# Designing a minibinder against a pentapeptide repeat protein

The surface covered by this binder was a patch of neighboring loops on a pentapeptide repeat-containing protein from Achromobacter. It combined a cluster of basic side chains with a stretch of nonpolar ones, and a 65-residue minibinder lay across it using two helices. All structures here were generated by a model, and all effects on binding were predicted from those structures, not measured.

Target sequence: MIVLIYQTGETLKLDLDTMVGANFEGENLHRIIFDGKVLHDCNFSNSLLRNATFIGADLSRAKFRFAKLINAYFRCATLKDCDLQGAVLVGADLTSADLTGANLSNVDVRFCSFKGAIIKRANMDVVNAKSADWDGAIYDAGTIWPVDFDPGAFGLVSE

Starting binder sequence: MSETFQTSDDIAEALEKKIGPEADKKLIAAIEAAHEKLKNGEVSDENLEKAIFQEFYDKYKKYLQ

Predicted complex (target, then binder):
Amino acid sequence: MIVLIYQTGETLKLDLDTMVGANFEGENLHRIIFDGKVLHDCNFSNSLLRNATFIGADLSRAKFRFAKLINAYFRCATLKDCDLQGAVLVGADLTSADLTGANLSNVDVRFCSFKGAIIKRANMDVVNAKSADWDGAIYDAGTIWPVDFDPGAFGLVSE
Amino acid sequence: MSETFQTSDDIAEALEKKIGPEADKKLIAAIEAAHEKLKNGEVSDENLEKAIFQEFYDKYKKYLQ
């Protein structure tokens, strides 16, 4: 039995021994607290995650296709090789997150923070890139950008 | 107590019950308006969430009954 807590104090009880590879597809998880949890290979496709927190969580290879992530908190989370295509990510905080190899193609990133995030080899062919905060984010030759976006002009660091 | 709203997410959840998925678009508009104030120096970074709440609440409180 795993017990999760919403920011409201309500609980979500899962008849699971581990959340690794768990299927949360389509679940209402608004305001849930996943801070520090081990969630790699989870399926969050189509889930409702407005204001959810994943601070310091391990989300490697998680699927977030079409997830509603408005104002979600991923500060210091590991999001390596995640699939975020189709997600609604406006206002999310990805400060210091590790997005190595993640796919954010065509995602609207307005008002996101990528401060200090690692986005090496990530597909960052995003929408509204200029409306996000990139200060100190780390990219490499494998990072894919929108046609009109110059990462050197937005405070990013090349490695 | 259910009519007491403390955060923009409280408003979004209540509004979603009234107008469905369009609530997300209204929340995004409130976020945008608050960021405009941040850019103009009218709001500090530490007060951004309160500003988002104020934008959202003032415009949509009639739908929240």
């Amino acid at each position: 039995m795993i017990v999760l807590i919403y920011q409201t104090g309500e609980t979500l009880k899962l008849d699971l021994d581990t959340m690794v590879g768990a299927n949360f597809e389509g679940e209402n998880l608004h305001r849930i607290i996943f801070d520090g949890k081990v969630l790699h290979d989870c399926n969050f496709s189509n889930s409702l995650l407005r204001n959810a927190t994943f601070i310091g969580a391990d989300l490697s290879r998680a699927k977030f296709r079409f997830a509603k992530l408005i104002n979600a908190y991923f500060r210091c989370a590991t999001l390596k090789d995640c699939d975020l295509q189709g997600a609604v990510l406006v206002g999310a905080d990805l400060t210091s997150a590790d997005l190595t190899g993640a796919n954010l193609s065509n995602v609207d990133v307005r008002f996101c923070s990528f401060k200090g995030a690692i986005i090496k080899r990530a597909n960052m062919d995003v929408v509204n890139a200029k409306s996000a905060d990139w200060d100190g984010a780390i990219y490499d030759a494998g990072t894919i950008w929108p046609v009109d976006f110059d990462p050197g002009a937005f405070g990013l660091v090349s490695e | 107590m259910s009519e007491t709203f403390q955060t923009s997410d409280d408003i979004a959840e209540a509004l979603e019950k009234k107008i469905g998925p369009e609530a997300d678009k209204k929340l995004i508009a409130a976020i945008e308006a608050a960021h405009e104030k941040l850019k103009n120096g009218e709001v500090s970074d530490e007060n951004l969430e309160k500003a988002i709440f104020q934008e959202f609440y003032d415009k949509y409180k009639k739908y929240l009954q």

At one end of the target's patch stood H30, R31, R50 and K68, with the polar N51 and N71 nearby. The nonpolar stretch ran through I70, V90 and F111, with R110 at its edge. The binder's helix 1 faced the target's R31 and R50, while helix 2 reached from R50 and K68 across to F111.

Every change below was made in the binder, and each mutant was built on the best design so far and compared with it.

## 1. D9→K

The binder's D9, in helix 1, formed salt bridges with the target's R31 and R50. It also lay against both arginines and N51, and made a backbone hydrogen bond to R31.

With lysine here, predicted affinity decreased sharply, and the model could not place the binder reliably. The likely cause was charge reversal, which would turn attraction to the arginines into repulsion. The starting design was kept.

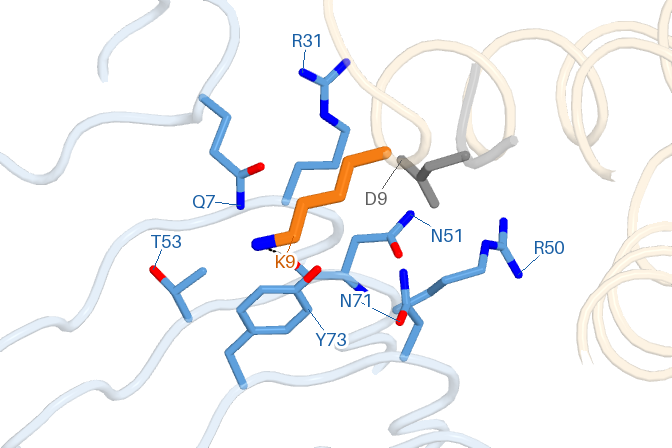
D9→K beside the target's R31, R50 and N51, with the old side chain in gray, the new one in orange and target residues in blue. Dashes in these pictures mark polar contacts in a single prediction; the text goes by what most predictions agree on, which may be fewer bonds.

## 2. I31→L/H35→F

The binder's I31 and H35, both in helix 2, rested against the target's F111. Leucine moves the branch point of isoleucine, and phenylalanine replaces a polar ring with a larger nonpolar one.

The calculation disfavored the pair, and no dependable binding mode emerged. Both replacements are chemically reasonable partners for an aromatic ring, so shape may have mattered more than hydrophobicity. Either change could have been responsible, and neither was kept.

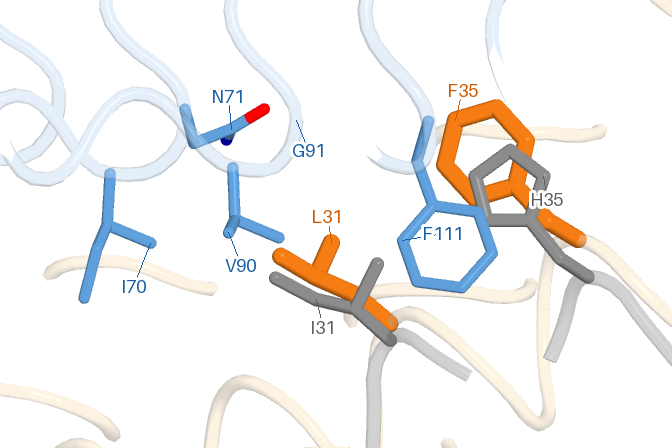
I31→L/H35→F near the target's V90 and F111.

## 3. A12→W/I31→F

This mutant put an aromatic ring on each helix. The binder's small A12 had sat against the target's R50, and its I31 against F111.

Predicted affinity decreased, and the binder's position became uncertain. Tryptophan can stack on arginine, but only if there is room, and a site occupied by alanine may have offered little. The rigid ring at position 31 could also have fitted poorly. The starting design remained the best so far.

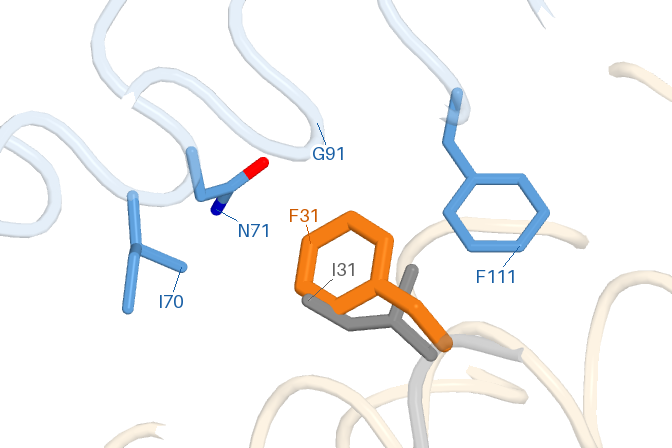
I31→F with the target's I70, N71, G91 and F111.

## 4. E13→R

The binder's E13, a turn along helix 1 from D9, made a salt bridge with the target's R31.

Arginine was disfavored by the calculation and was dropped. No trustworthy complex was available to inspect, but the probable explanation was the loss of an acidic partner for the target's R31, compounded by a new positive charge beside it.

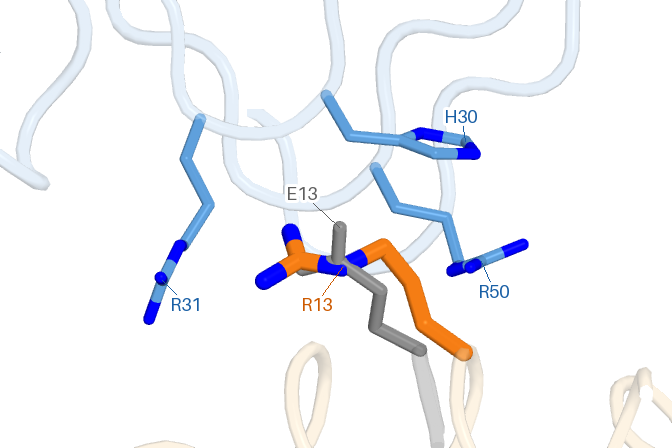
E13→R facing the target's H30, R31 and R50.

## 5. D10→F/E13→H

The binder's D10 and E13 each paired with the target's R31 through a salt bridge. Here both gave way to rings, one nonpolar and the other polar but usually neutral.

The result was a decrease in predicted affinity, without a well-defined docking position. Rings can interact with arginine, but these apparently did not make up for the missing carboxylates. The share of each change was unknown, and both acids stayed.

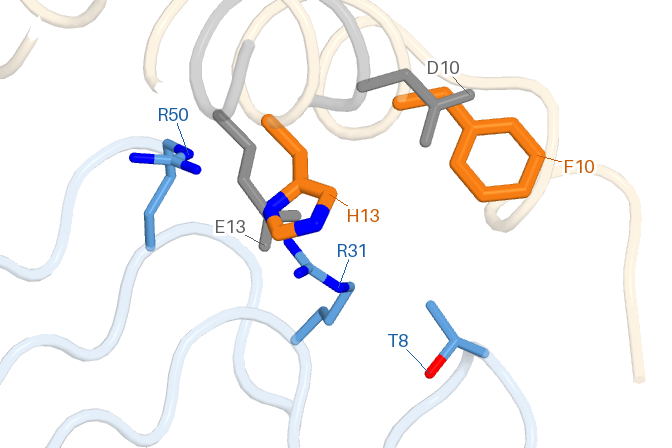
D10→F/E13→H near the target's T8, R31 and R50.

## 6. I31→Y/H35→K

The binder residues that leaned on the target's F111, I31 and H35, were replaced by a bulky phenol and a flexible, positively charged chain.

The calculation strongly disfavored this mutant and found no convincing arrangement of the two proteins. Tyrosine may have been too large for the site, or lysine may have been unwelcome on a target already rich in positive charge. The starting design still stood.

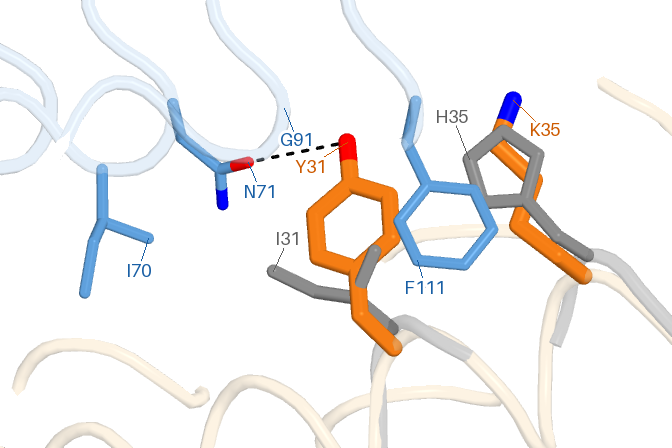
I31→Y/H35→K around the target's F111, with I70 and N71 also drawn.

## 7. I28→L/E32→L

In helix 2, the binder's I28 nestled against the target's I70 and V90. Its E32 formed a salt bridge with R110 and touched F111.

A large decrease in predicted affinity followed, and the placement of the binder was again unreliable. Leucine at position 32 could offer the target's R110 neither a charge nor a hydrogen bond, and leucine at position 28 may have disturbed a close nonpolar fit. The two effects could not be separated, and the mutant was discarded.

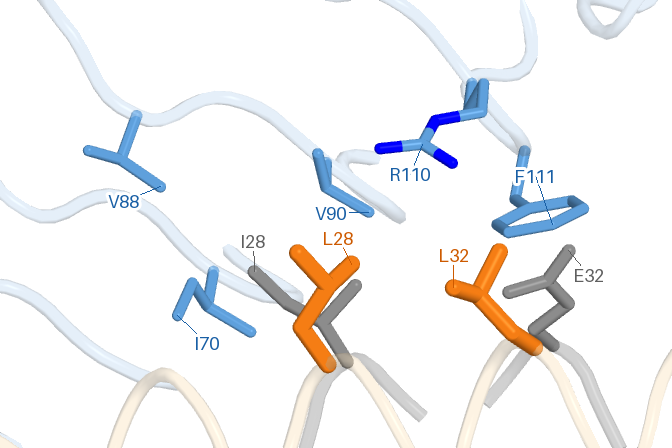
I28→L/E32→L over the target's I70, V90, R110 and F111.

## 8. I11→F/I31→M

The binder's I11, in helix 1, had no lasting contact with the target, whereas its I31 touched F111.

Predicted affinity increased, and this mutant became the best design so far. The binder's M31 retained the contact with F111 and also reached V90. Its F11 made no regular contact with the target, and its L27 loosened from the target's R50.

Methionine is nonpolar, unbranched and flexible, so it could plausibly follow a contour that the branched and aromatic residues tried here could not. However, F11 might have helped indirectly through the binder's own packing, so the gain belonged to the pair.

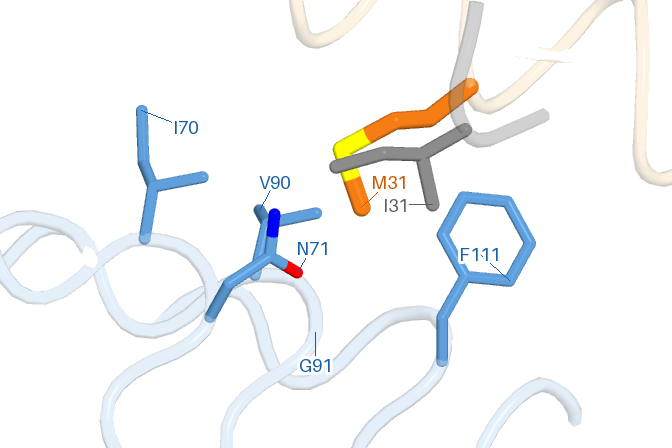
I31→M next to the target's V90 and F111.

## 9. M31→Q/Q65→E

The binder's M31 now spanned the target's V90 and F111. Q65, at the binder's C-terminus, had no persistent contact with the target.

This combination was disfavored, so M31 and Q65 were retained. The binder's Q31 still touched F111 and gained a hydrogen bond to the target's N71, but it lost V90, while E65 stayed out of the interface. Glutamine resembles methionine in length but has a polar tip. The new hydrogen bond probably failed to repay the lost nonpolar contact, although an indirect effect of E65 could not be excluded.

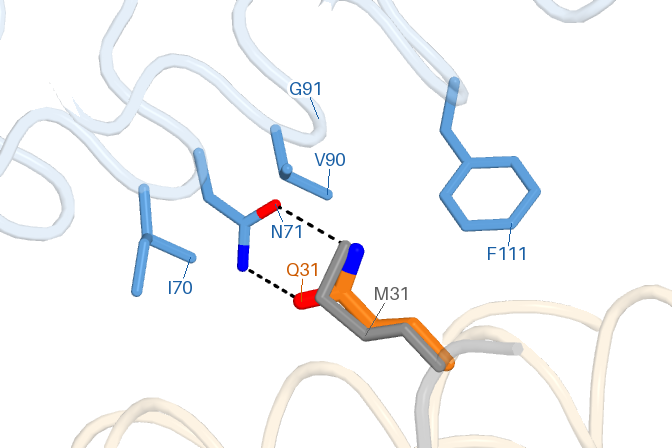
M31→Q among the target's N71, V90 and F111.

## 10. E3→K/L27→Y

The binder's E3 lay in a loop near the N-terminus and did not engage the target consistently. Its L27, in helix 2, by now only grazed the target's R50 and I70.

The calculation favored the mutant, and both changes were carried forward. The binder's Y27 settled against R50 and I70 and formed a hydrogen bond to N71. K3 remained outside the interface, and D9 no longer packed against the target's R31.

Tyrosine seemed suited to this boundary between polar and nonpolar surface, having a ring for packing and a hydroxyl for hydrogen bonding. It was the likelier source of the gain, but it was not tested without K3.

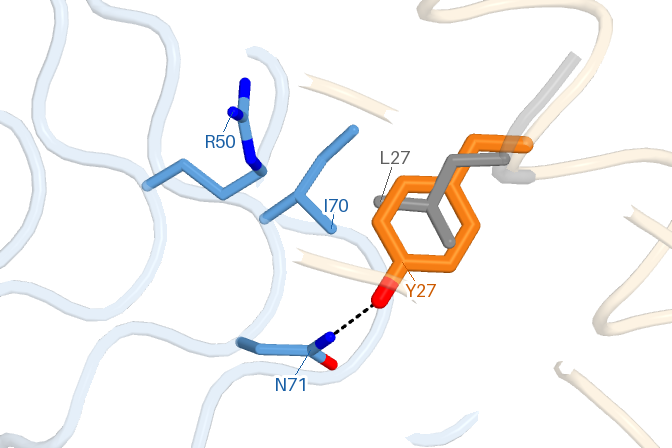
L27→Y with the target's R50, I70 and N71.

## 11. E13→T/I28→R

In the best design so far, the binder's E13 rested against the target's H30 in place of its earlier salt bridge to R31. The binder's I28 still sat on I70 and V90.

Predicted affinity decreased steeply, and no credible bound arrangement was found. Arginine would bring a charge onto nonpolar surface, which is usually costly. Threonine also shortened and neutralized position 13 and is less comfortable in a helix, so both changes were suspect. Neither was kept.

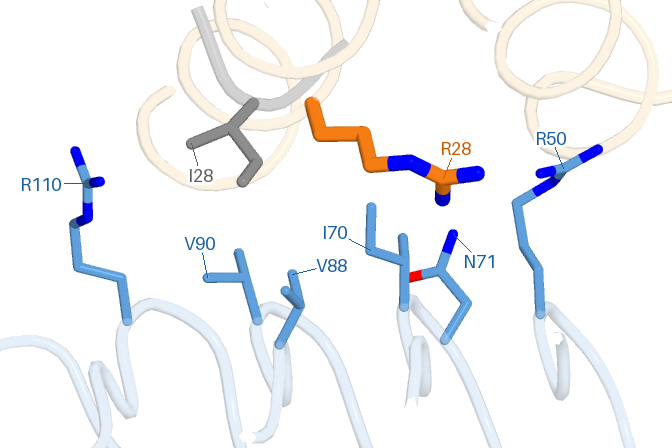
I28→R, superimposed on the earlier design's pose, near the target's I70, V88 and V90.

## 12. D9→E/M31→Q

At this stage the binder's D9 hydrogen-bonded to the target's H30, lay against H30 and N51, and formed salt bridges with R31 and R50. Its M31 covered V90 and F111.

The pair was disfavored by the calculation and set aside. The binder's E9 touched R31, R50 and N51 and preserved the salt bridge to R50, but it lost the bridge to R31 and its contacts with H30. The target's H30 also parted from the binder's E13 and hydrogen-bonded to E16 instead. Q31 touched only F111.

The longer acid seemed to fit the basic cluster less neatly, suggesting that length mattered as well as charge. Yet Q31 had again given up V90, which might alone have explained the result.

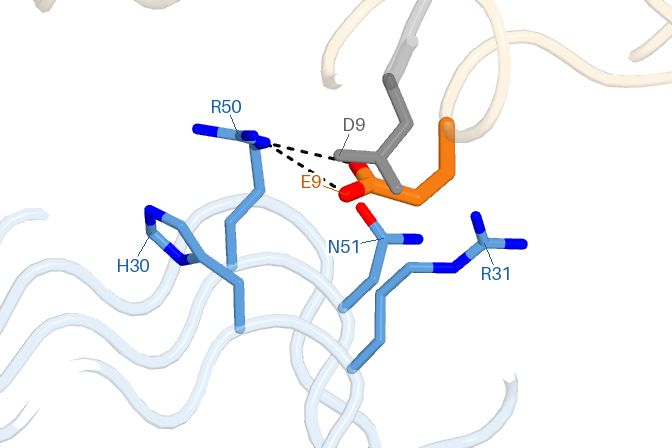
D9→E amid the target's H30, R31, R50 and N51.

## 13. M31→V/H35→W

The binder's M31, lying on the target's V90 and F111, was shortened to valine. Its H35, also against F111, was enlarged to tryptophan.

Predicted affinity showed a large decrease, and the model did not settle on a binding mode. Valine probably lacked methionine's reach, and tryptophan may have crowded F111. Every replacement of H35 so far had come with a change at position 31, so its own requirements remained unclear. The best design so far was unchanged.

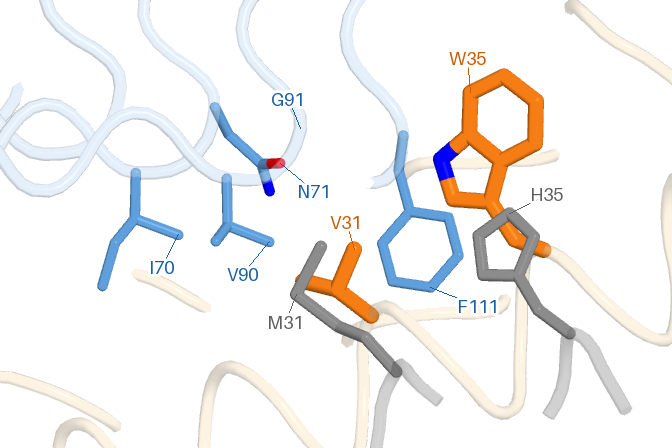
M31→V/H35→W beside the target's V90, G91 and F111.

## 14. E32→Q

The binder's E32 held a salt bridge to the target's R110, though it no longer lay against F111. Glutamine has nearly the same shape without the charge.

Here predicted affinity increased, and Q32 joined the best design so far. It hydrogen-bonded to R110 and packed against F111. Because the change was made alone, the gain could be assigned to it. A neutral amide probably paid less than a carboxylate for shedding water beside an aromatic ring, while still giving the arginine a partner.

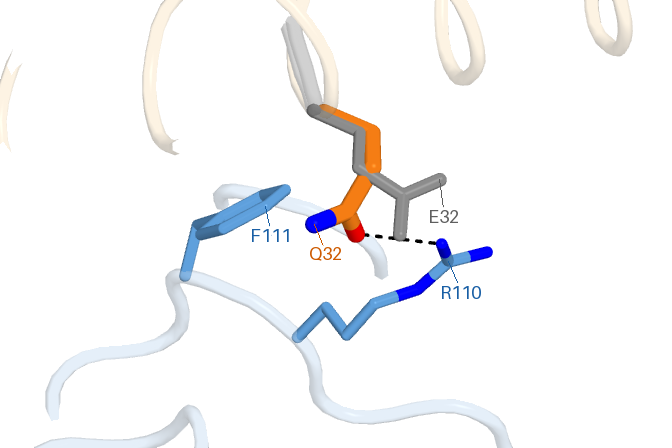
E32→Q with the target's R110 and F111.

## 15. E16→Q/Q32→K

The binder's E16, in helix 1, formed salt bridges with the target's R50 and K68. Its Q32 hydrogen-bonded to R110 and touched F111.

This mutant was heavily disfavored, left no reliable complex and was not kept. Neutralizing position 16 removed a counter-charge from the basic cluster, while lysine at position 32 would be expected to repel the target's R110. Either could account for the loss.

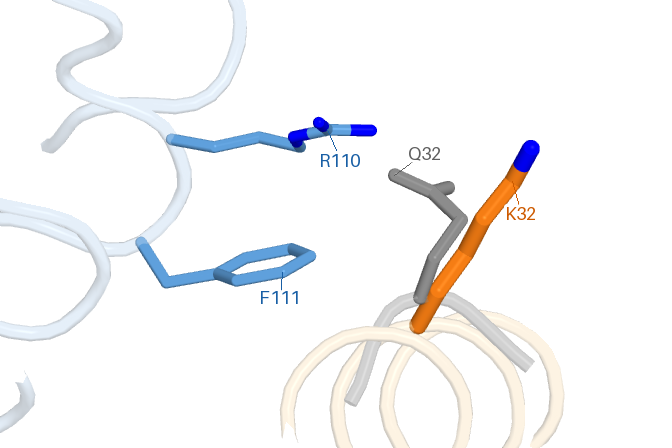
Q32→K near the target's R110 and F111.

## 16. E13→L/D24→Y

The binder's E13 touched the target's H30. Its D24, in helix 2, made a salt bridge with K68 and lay against I70.

Replacing both brought a large decrease in predicted affinity, with the binder's location poorly defined. The mutant probably suffered from withdrawing negative charge from the basic end of the patch, and tyrosine may also have been too bulky in place of aspartate. Both acids were retained.

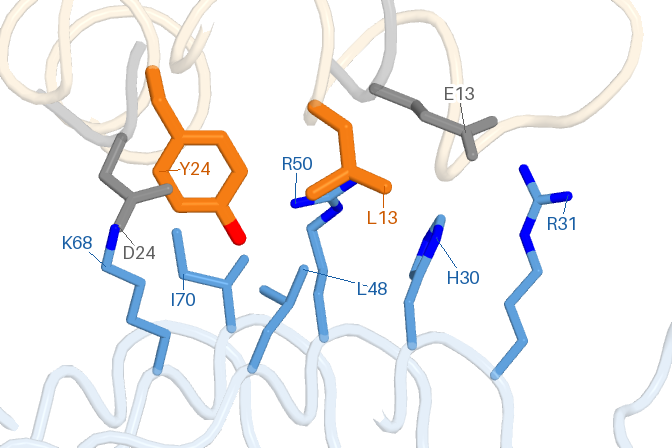
E13→L/D24→Y, overlaid on the earlier design's pose, with the target's H30, R31, R50, K68 and I70.

## 17. E13→L/I28→V

The binder's E13, next to the target's H30, became leucine. Its I28, on I70 and V90, was trimmed by one carbon.

The calculation disfavored this pair by a wide margin and produced no clear docked structure, so it was dropped. Valine may have left a gap over the nonpolar surface. However, this mutant shared L13 with the previous one, and every mutant lacking E13 had fared worse. That pattern suggested the glutamate mattered even without a salt bridge, perhaps through longer-range attraction.

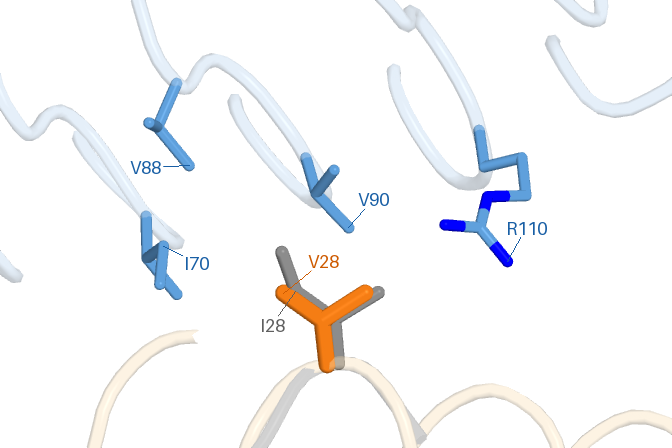
I28→V above the target's I70, V88 and V90.

## What the predictions favored

The best design overall was mutant 14, carrying E3→K/I11→F/L27→Y/I31→M/E32→Q. Its predicted affinity was far higher than that of the starting design, and its interface was modelled with confidence.

Final binder sequence: MSKTFQTSDDFAEALEKKIGPEADKKYIAAMQAAHEKLKNGEVSDENLEKAIFQEFYDKYKKYLQ

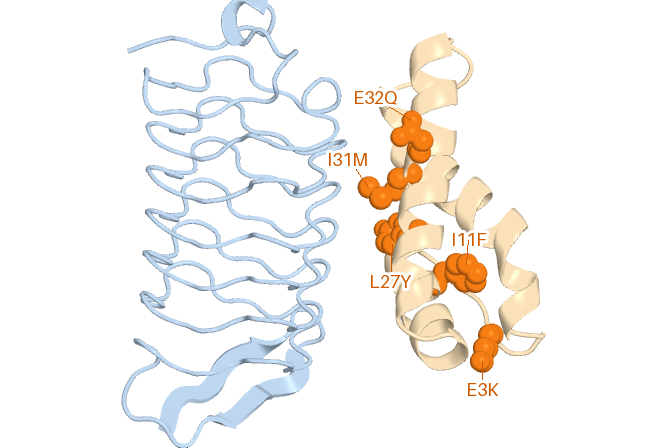
The whole final complex, with the target in pale blue, the binder in pale orange and the side chains that differ from the start as orange spheres.

Against the target's H30, R31, R50 and K68, the predictions favored keeping the binder's acids D9, D10, E13, E16 and D24, with a small A12 beside R50. The evidence was most direct at positions 9 and 13, where charge reversal alone was disfavored.

Across the target's I70, V90 and F111, they favored closely fitting side chains in helix 2: isoleucine at 28, flexible methionine at 31 and the original histidine at 35. At the margins they favored residues that could both pack and hydrogen-bond, namely tyrosine at 27 for R50, I70 and N71, and glutamine at 32 for R110 and F111.

The features to avoid, by these predictions, were positive charge facing the target's arginines, loss of acids at the basic cluster, and polar, bulky or shortened side chains at binder positions 28 and 31. Most of those preferences came from paired changes, so they were less certain for any single position.